# Fitting a minibinder to a helix-turn-helix protein

A serine sits where a largely nonpolar stretch of helix gives way to a loop, its hydroxyl a small polar feature beside leucine and isoleucine. This surface belongs to our target, a helix-turn-helix domain-containing protein, and an 89-residue minibinder faces it with its second and third helices. All structures and binding effects here are predictions, and nothing has been measured.

Target sequence: MNISEKLKAIRTAEGLTQVQLCEIMELSISTLKKVEAGYNDPALATIMKITKHPKFQKYALWLISDTTAPEAGQISPTLSPDGQNNKILSHSDRKTG

Starting binder: SIPDRQEKEVDKILKITKKLSKKPKTKKARRRFRKIAKPARKIARPAYRIIAKASKEKDPDEKEKIEAKAELHILLLELLLKKLREVLN

Computed backbone of the complex, before any changes:
């Protein structure tokens, strides 16, 4: 996942619209739309705002390093199984179904 | 300089982490501590490399970008240190 895809994953896991995320992050809606569409990478200042914000700091380690530390409250977003090779996952961790 | 301050911050965090590592008294408590301290080490190593790169950079615009990346790592270390203190209760 690139950084833009991770930002979108965080937003959707929190149940936020683009407008709502822009209000929280003090970003313009056009900036966020370009980032999520893949036209621009998020600025480092935007990433720092995410890591400082109480709502999103739980994703900061994953956003930067692809690593989690659940004992430290550092997690990845929980996503619906939306686009994997198999949309349905019963008991096994199969991705190729 | 900004990289000198940043290096001192990482050193301070690691020194405190090492001091706190002596507090857990049971095997279970030491394991819980290590589950947070290990990710902190994974952040600290690249932080030092980034700080060293910033110290050597002559282009002020590039230097500022490198310093911002180092600051992000320090923020994460501070978050992990806060959690290490909490887990010791």
């Amino acid at each position: 996942m690139n950084i833009s895809e991770k930002l979108k994953a965080i937003r959707t896991a929190e149940g936020l619209t683009q407008v709502q995320l822009c209000e929280i992050m003090e970003l313009s809606i056009s900036t966020l739309k370009k980032v999520e569409a893949g036209y621009n990478d998020p600025a480092l200042a935007t990433i720092m705002k995410i890591t400082k914000h109480p709502k999103f700091q739980k994703y900061a380690l994953w956003l930067i390093s692809d690593t989690t530390a659940p004992e430290a409250g550092q997690i990845s977003p929980t996503l619906s199984p939306d686009g994997q090779n198999n949309k349905i996952l019963s008991h096994s961790d199969r991705k190729t179904g | 300089s900004i990289p000198d301050r940043q290096e001192k911050e990482v050193d301070k965090i690691l020194k405190i982490t090492k001091k706190l590592s002596k507090k857990p008294k049971t095997k279970k408590a030491r394991r819980r501590f290590r589950k947070i301290a290990k990710p902190a080490r994974k952040i600290a190593r690249p932080a030092y490399r980034i700080i060293a790169k910033a110290s050597k950079e002559k282009d002020p615009d590039e230097k500022e970008k490198i310093e911002a990346k180092a600051e992000l790592h320090i923020l994460l270390l501070e978050l992990l240190l806060k959690k290490l203190r909490e887990v010791l209760n």

Each step makes one or more substitutions in the working design, the best binder so far, and is compared with it. Residues belong to the binder unless marked as the target's.

## The two flanks of the site

The first step puts threonine in place of Lys69 on helix 3, and computed binding holds steady. The lysine only grazes target Leu44, so little seems lost when threonine makes no lasting contact. Lys69 stays.

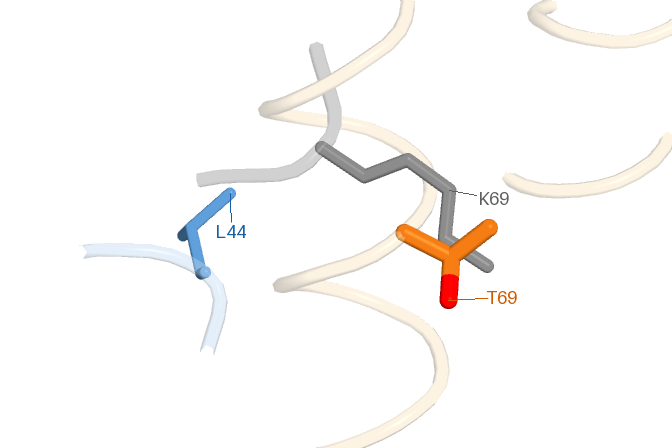
Threonine in place of Lys69 near target Leu44, with the old side chain gray, the new one orange and the target residue blue. Only one of the repeated predictions is pictured each time, with dashes for its possible hydrogen bonds; some don't hold up in repeat predictions, and the text doesn't count them.

With tyrosine in place of Ile36 on helix 2, computed binding goes down. Isoleucine rests against Glu71 and Ala72 in the target's loop, while the variant has no reliable placement. The ring may be too bulky here, and Ile36 is kept.

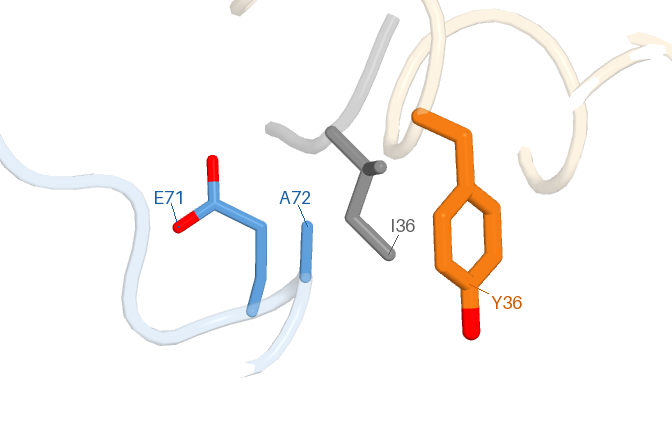
Tyrosine in place of Ile36, beside target Glu71 and Ala72.

## Along the target helix from Gln57 to Ser65

Lysine in place of Pro46, on helix 2, is predicted to strengthen binding greatly. Proline has no consistent partner, whereas lysine hydrogen-bonds to both the backbone and side chain of target Ser65. His73 gains a hydrogen bond to the same serine, and Leu72 and Leu75 settle against target Leu44 and Met48, respectively.

The gain plausibly combines a long hydrogen-bond donor with the removal of a proline, which tends to disrupt helices. Lys46 joins the working design.

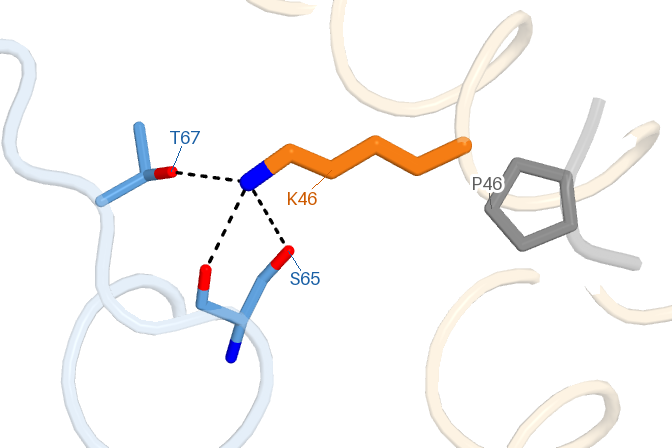
Lysine in place of Pro46, with target Ser65 and Thr67.

Valine in place of Leu79, on helix 3, sends computed binding sharply down. Leucine lies against target Gln57, and with valine the complex cannot be modelled with confidence. Both are nonpolar, so valine's shorter reach or different branching is the likely problem. Leu79 remains.

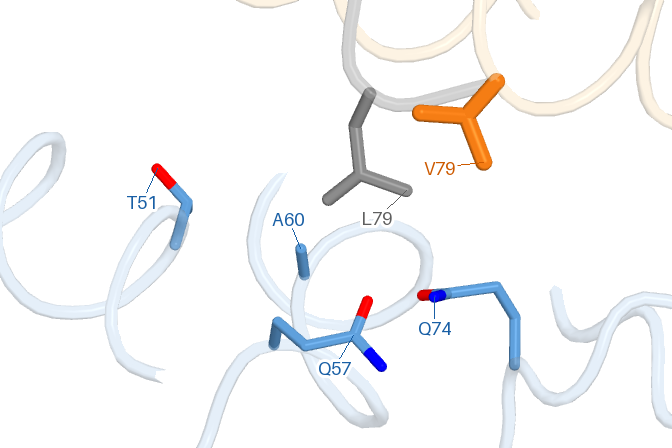
Valine in place of Leu79, among target Thr51, Gln57, Ala60 and Gln74.

Arginine in place of Ile43, on helix 2, is predicted to weaken binding severely. Isoleucine only brushes target Leu61 and Ser65, yet the variant finds no dependable bound arrangement. A long, charged side chain may be hard to accommodate beside that leucine, and the substitution is dropped.

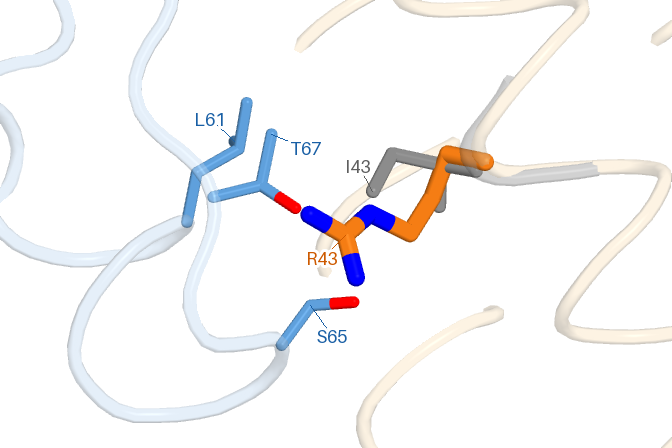
Arginine in place of Ile43, laid onto the earlier design's pose near target Leu61, Ser65 and Thr67.

The next step tries threonine in place of His73 on helix 3, and computed binding falls steeply. Histidine touches target Ile64 and Ser65 and hydrogen-bonds to the serine. The variant's placement is uncertain; threonine can also hydrogen-bond, but probably cannot span the same gap. His73 is retained.

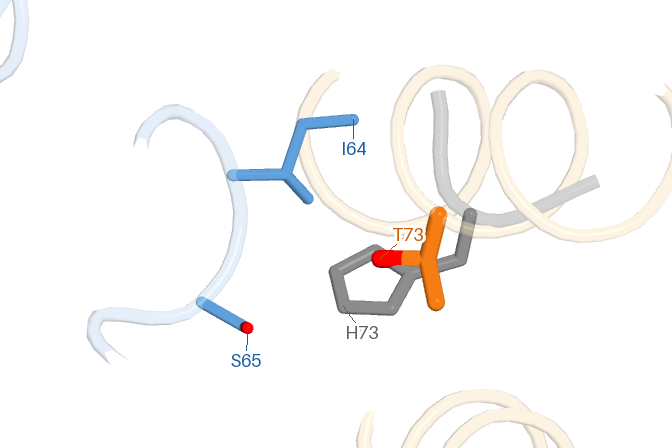
Threonine in place of His73, beside target Ile64 and Ser65.

With leucine in place of Ile43, computed binding goes down. Leucine sits more fully against target Leu61, and Leu76 picks up target Thr51. However, Lys46 and His73 lose their hydrogen bonds to target Ser65, with the lysine switching to the backbone of target Ile64. The added packing apparently does not repay that loss, so Ile43 stays.

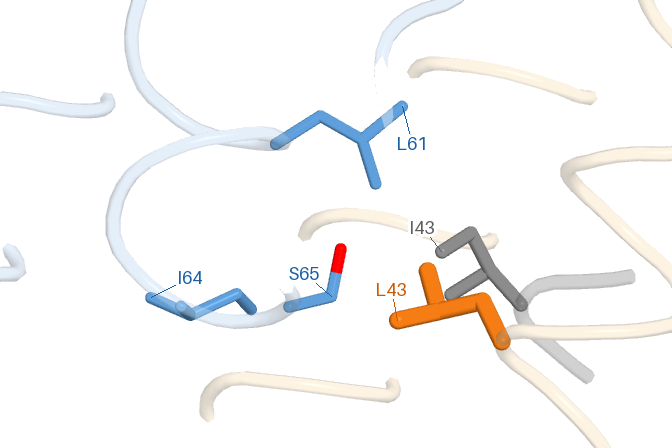
Leucine in place of Ile43, with target Leu61, Ile64 and Ser65.

Isoleucine in place of Leu76, on helix 3, is predicted to weaken binding. It keeps leucine's contacts with target Ala60, Leu61 and Ile64 and adds target Thr51, while Pro39, Ile43 and Leu72 also gain partners. Again, though, Lys46 and His73 lose their hydrogen bonds to target Ser65, suggesting that these bonds are sensitive to nearby side-chain shape. Leu76 is kept.

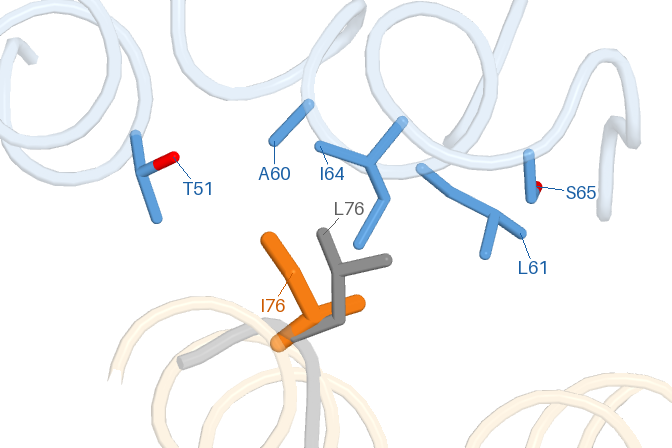
Isoleucine in place of Leu76, among target Thr51, Ala60, Leu61, Ile64 and Ser65.

One step combines arginine in place of Pro39, on helix 2, with lysine in place of Leu76, and computed binding drops a long way. The original residues cover target Ala69 and the patch of target Ala60, Leu61 and Ile64, respectively, and no convincing complex emerges without them. Charge probably suits these nonpolar surfaces poorly, though the blame cannot be divided. Neither substitution is kept.

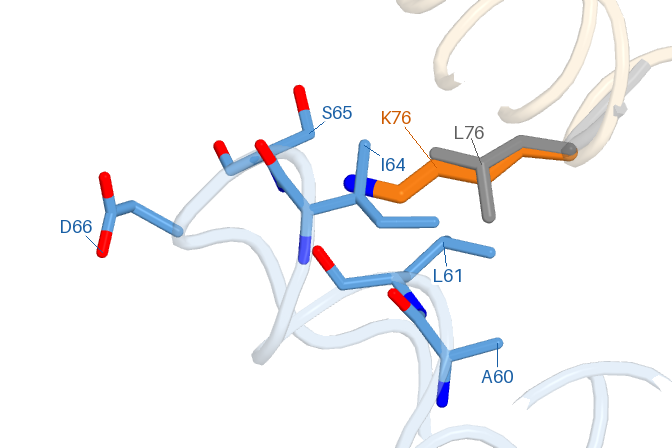
Lysine in place of Leu76, laid onto the earlier design's pose near target Ala60, Leu61 and Ile64.

## The target's loop and the rim

Valine in place of Pro39 is predicted to strengthen binding. It meets target Ala69 as proline does, and Ile43 gains a contact with target Thr67. Valine may help by staying small and nonpolar while restoring the backbone hydrogen-bond donor that proline lacks. Val39 is carried forward.

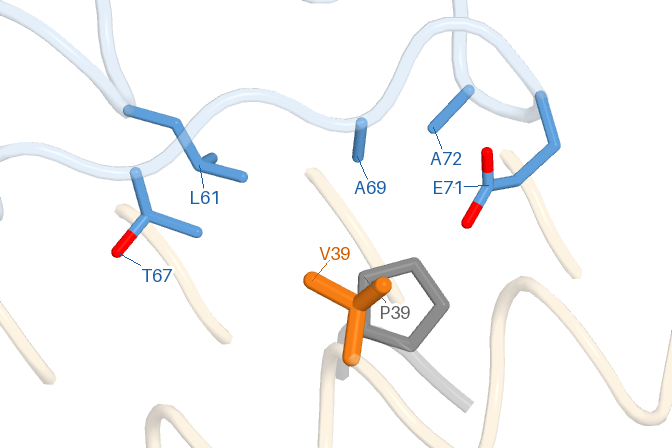
Valine in place of Pro39, with target Leu61, Thr67, Ala69, Glu71 and Ala72.

Arginine in place of Lys35, on helix 2, leaves computed binding about level. Either positively charged side chain leans on target Glu71. New contacts from Ala68 to target Leu44 and from Leu75 to target Lys52 bring no clear benefit, and Lys35 stays.

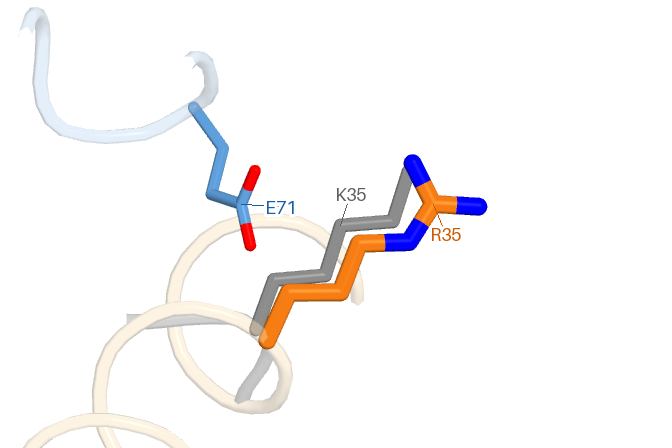
Arginine in place of Lys35, beside target Glu71.

With threonine in place of Leu79, computed binding goes down. The contact with target Gln57 disappears and nothing steady replaces it. Like valine, threonine is short and branches close to the backbone, which supports the idea that this position needs leucine's reach. The working design keeps Leu79.

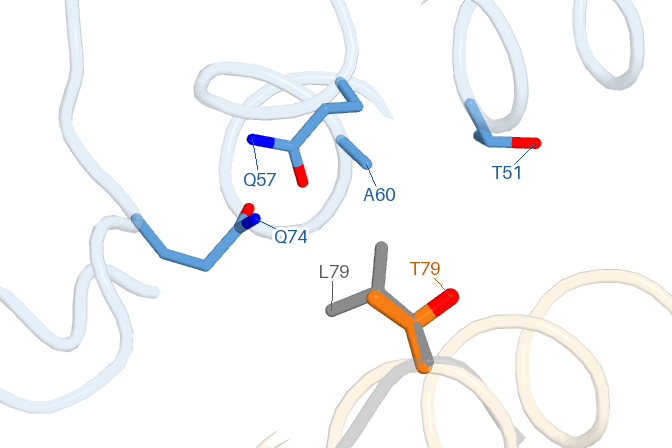
Threonine in place of Leu79, among target Thr51, Gln57, Ala60 and Gln74.

On the binder's helix 3, leucine in place of Glu71 comes together with arginine in place of Leu75, and computed binding goes up. The glutamate has no regular partner, and the new leucine just skims target Leu44. Leu75 rests on target Met48 and Thr51, whereas arginine only grazes the methionine.

Elsewhere, Ile43 gains target Leu61 and Ala68 gains target Leu44. These modest changes do not clearly explain the improvement, and neither substitution can be credited alone. Both enter the working design.

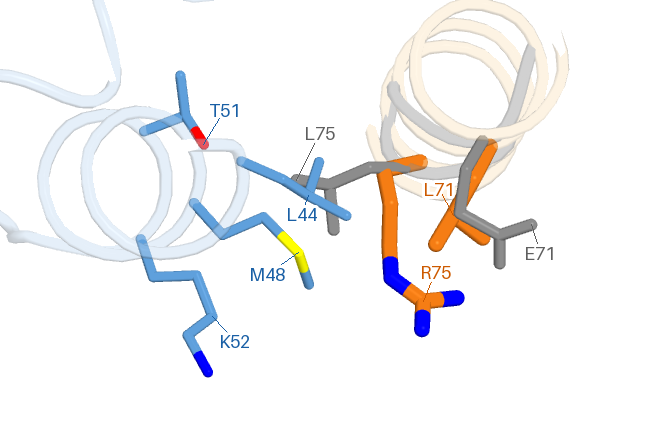
Leucine in place of Glu71 and arginine in place of Leu75, near target Leu44, Met48, Thr51 and Lys52.

Histidine in place of Arg32, on helix 2, makes little difference to computed binding. Both hydrogen-bond to the backbone of target Glu71, which may explain the tie, even though Ile43 loses target Leu61 and Lys83 loses target Ala72. Arg32 remains.

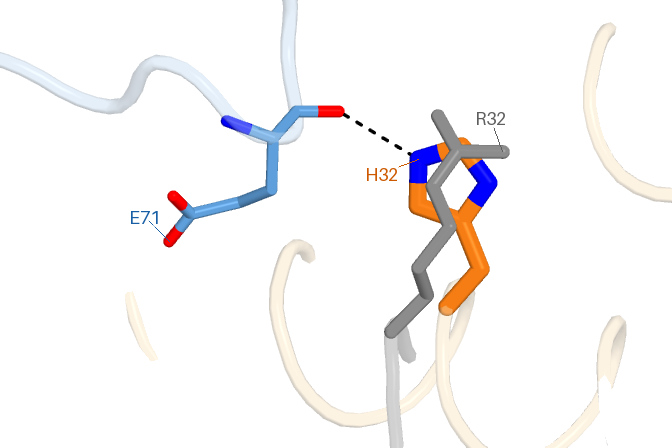
Histidine in place of Arg32, beside target Glu71.

Glutamine in place of both Ile36 and Ile43 is predicted to weaken binding greatly. Ile36 lies against target Glu71 and Ala72, and Ile43 against target Leu61 and Thr67; the variant cannot be placed reliably. Together with the earlier steps, this suggests that isoleucine's compact, nonpolar shape matters, though the two effects are not separated here. Both isoleucines stay.

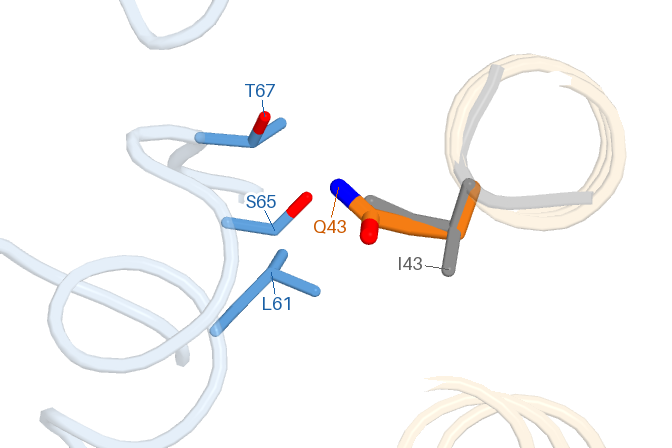
Glutamine in place of Ile43, laid onto the earlier design's pose near target Leu61, Ser65 and Thr67.

## Along the binder's third helix

With serine in place of Ala68, computed binding is essentially unchanged. Each small side chain sits against target Leu44, so the added hydroxyl seems tolerated without being useful. Ala68 is kept.

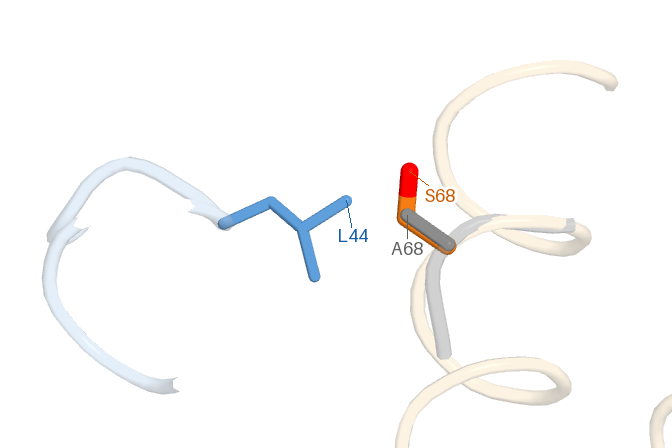
Serine in place of Ala68, beside target Leu44.

Tyrosine in place of Leu80 takes computed binding far down. Leucine nestles against target Leu61, while tyrosine hydrogen-bonds to target Gln74 and the binder shifts. Lys83 gains a hydrogen bond to target Gln57, but Arg32, Lys35 and Ile36 all lose hold of target Glu71. The larger ring seems to win its new bond at the expense of the loop contacts, and Leu80 stays.

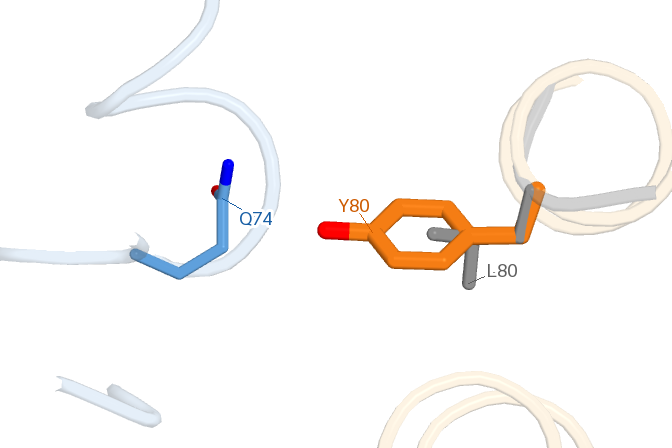
Tyrosine in place of Leu80 near target Gln74, with the old binder laid onto the new pose.

Lysine in place of Leu72 is predicted to weaken binding drastically. Leucine fits among target Leu44, Ile47 and Ile64, and the variant yields no trustworthy complex. Burying a charge among these nonpolar side chains is probably too costly, so Leu72 remains.

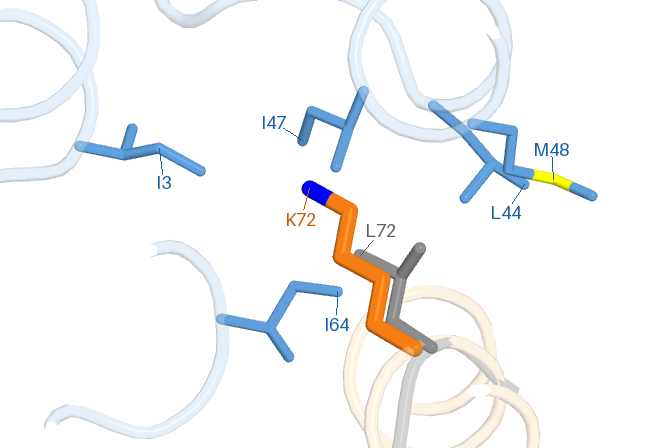
Lysine in place of Leu72, laid onto the earlier design's pose among target Ile3, Leu44, Ile47, Met48 and Ile64.

## The whole interface

The best design carries Val39, Lys46, Leu71 and Arg75. Its computed binding is far above that of the start, and its interface is modelled with confidence.

Final binder: SIPDRQEKEVDKILKITKKLSKKPKTKKARRRFRKIAKVARKIARKAYRIIAKASKEKDPDEKEKIEAKALLHIRLLELLLKKLREVLN

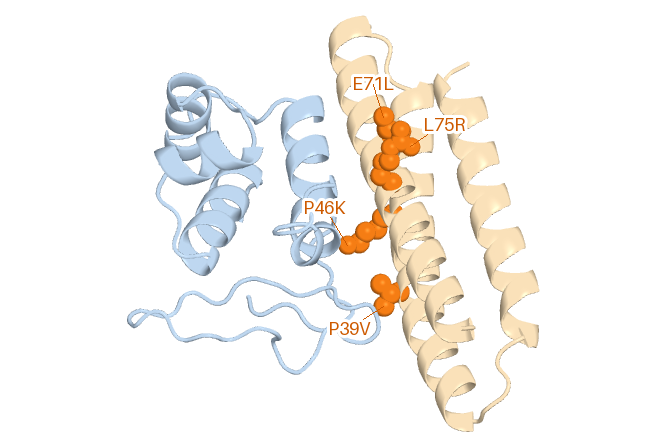
The final complex, with the target pale blue, the binder pale orange and the side chains that differ from the start as orange spheres.

The predictions favor a nonpolar core on helix 3: leucines at 72, 76 and 80 to cover target Leu44, Ile47, Ala60, Leu61 and Ile64, and another at 79 to reach target Gln57. On helix 2, they favor the compact Ile36, Val39 and Ile43 along the target's loop. Between these surfaces, Lys46 and His73 supply hydrogen bonds to target Ser65, with the lysine also reaching target Thr67.

The rim is more forgiving, accepting the alternatives tried at 32, 35, 68 and 69 and favoring Leu71 and Arg75 as a pair. The predictions argue against proline at 39 or 46, charge in the nonpolar core, tyrosine at 36 or 80 and short side chains at 79. They also disfavor extra packing that costs the hydrogen bonds to target Ser65.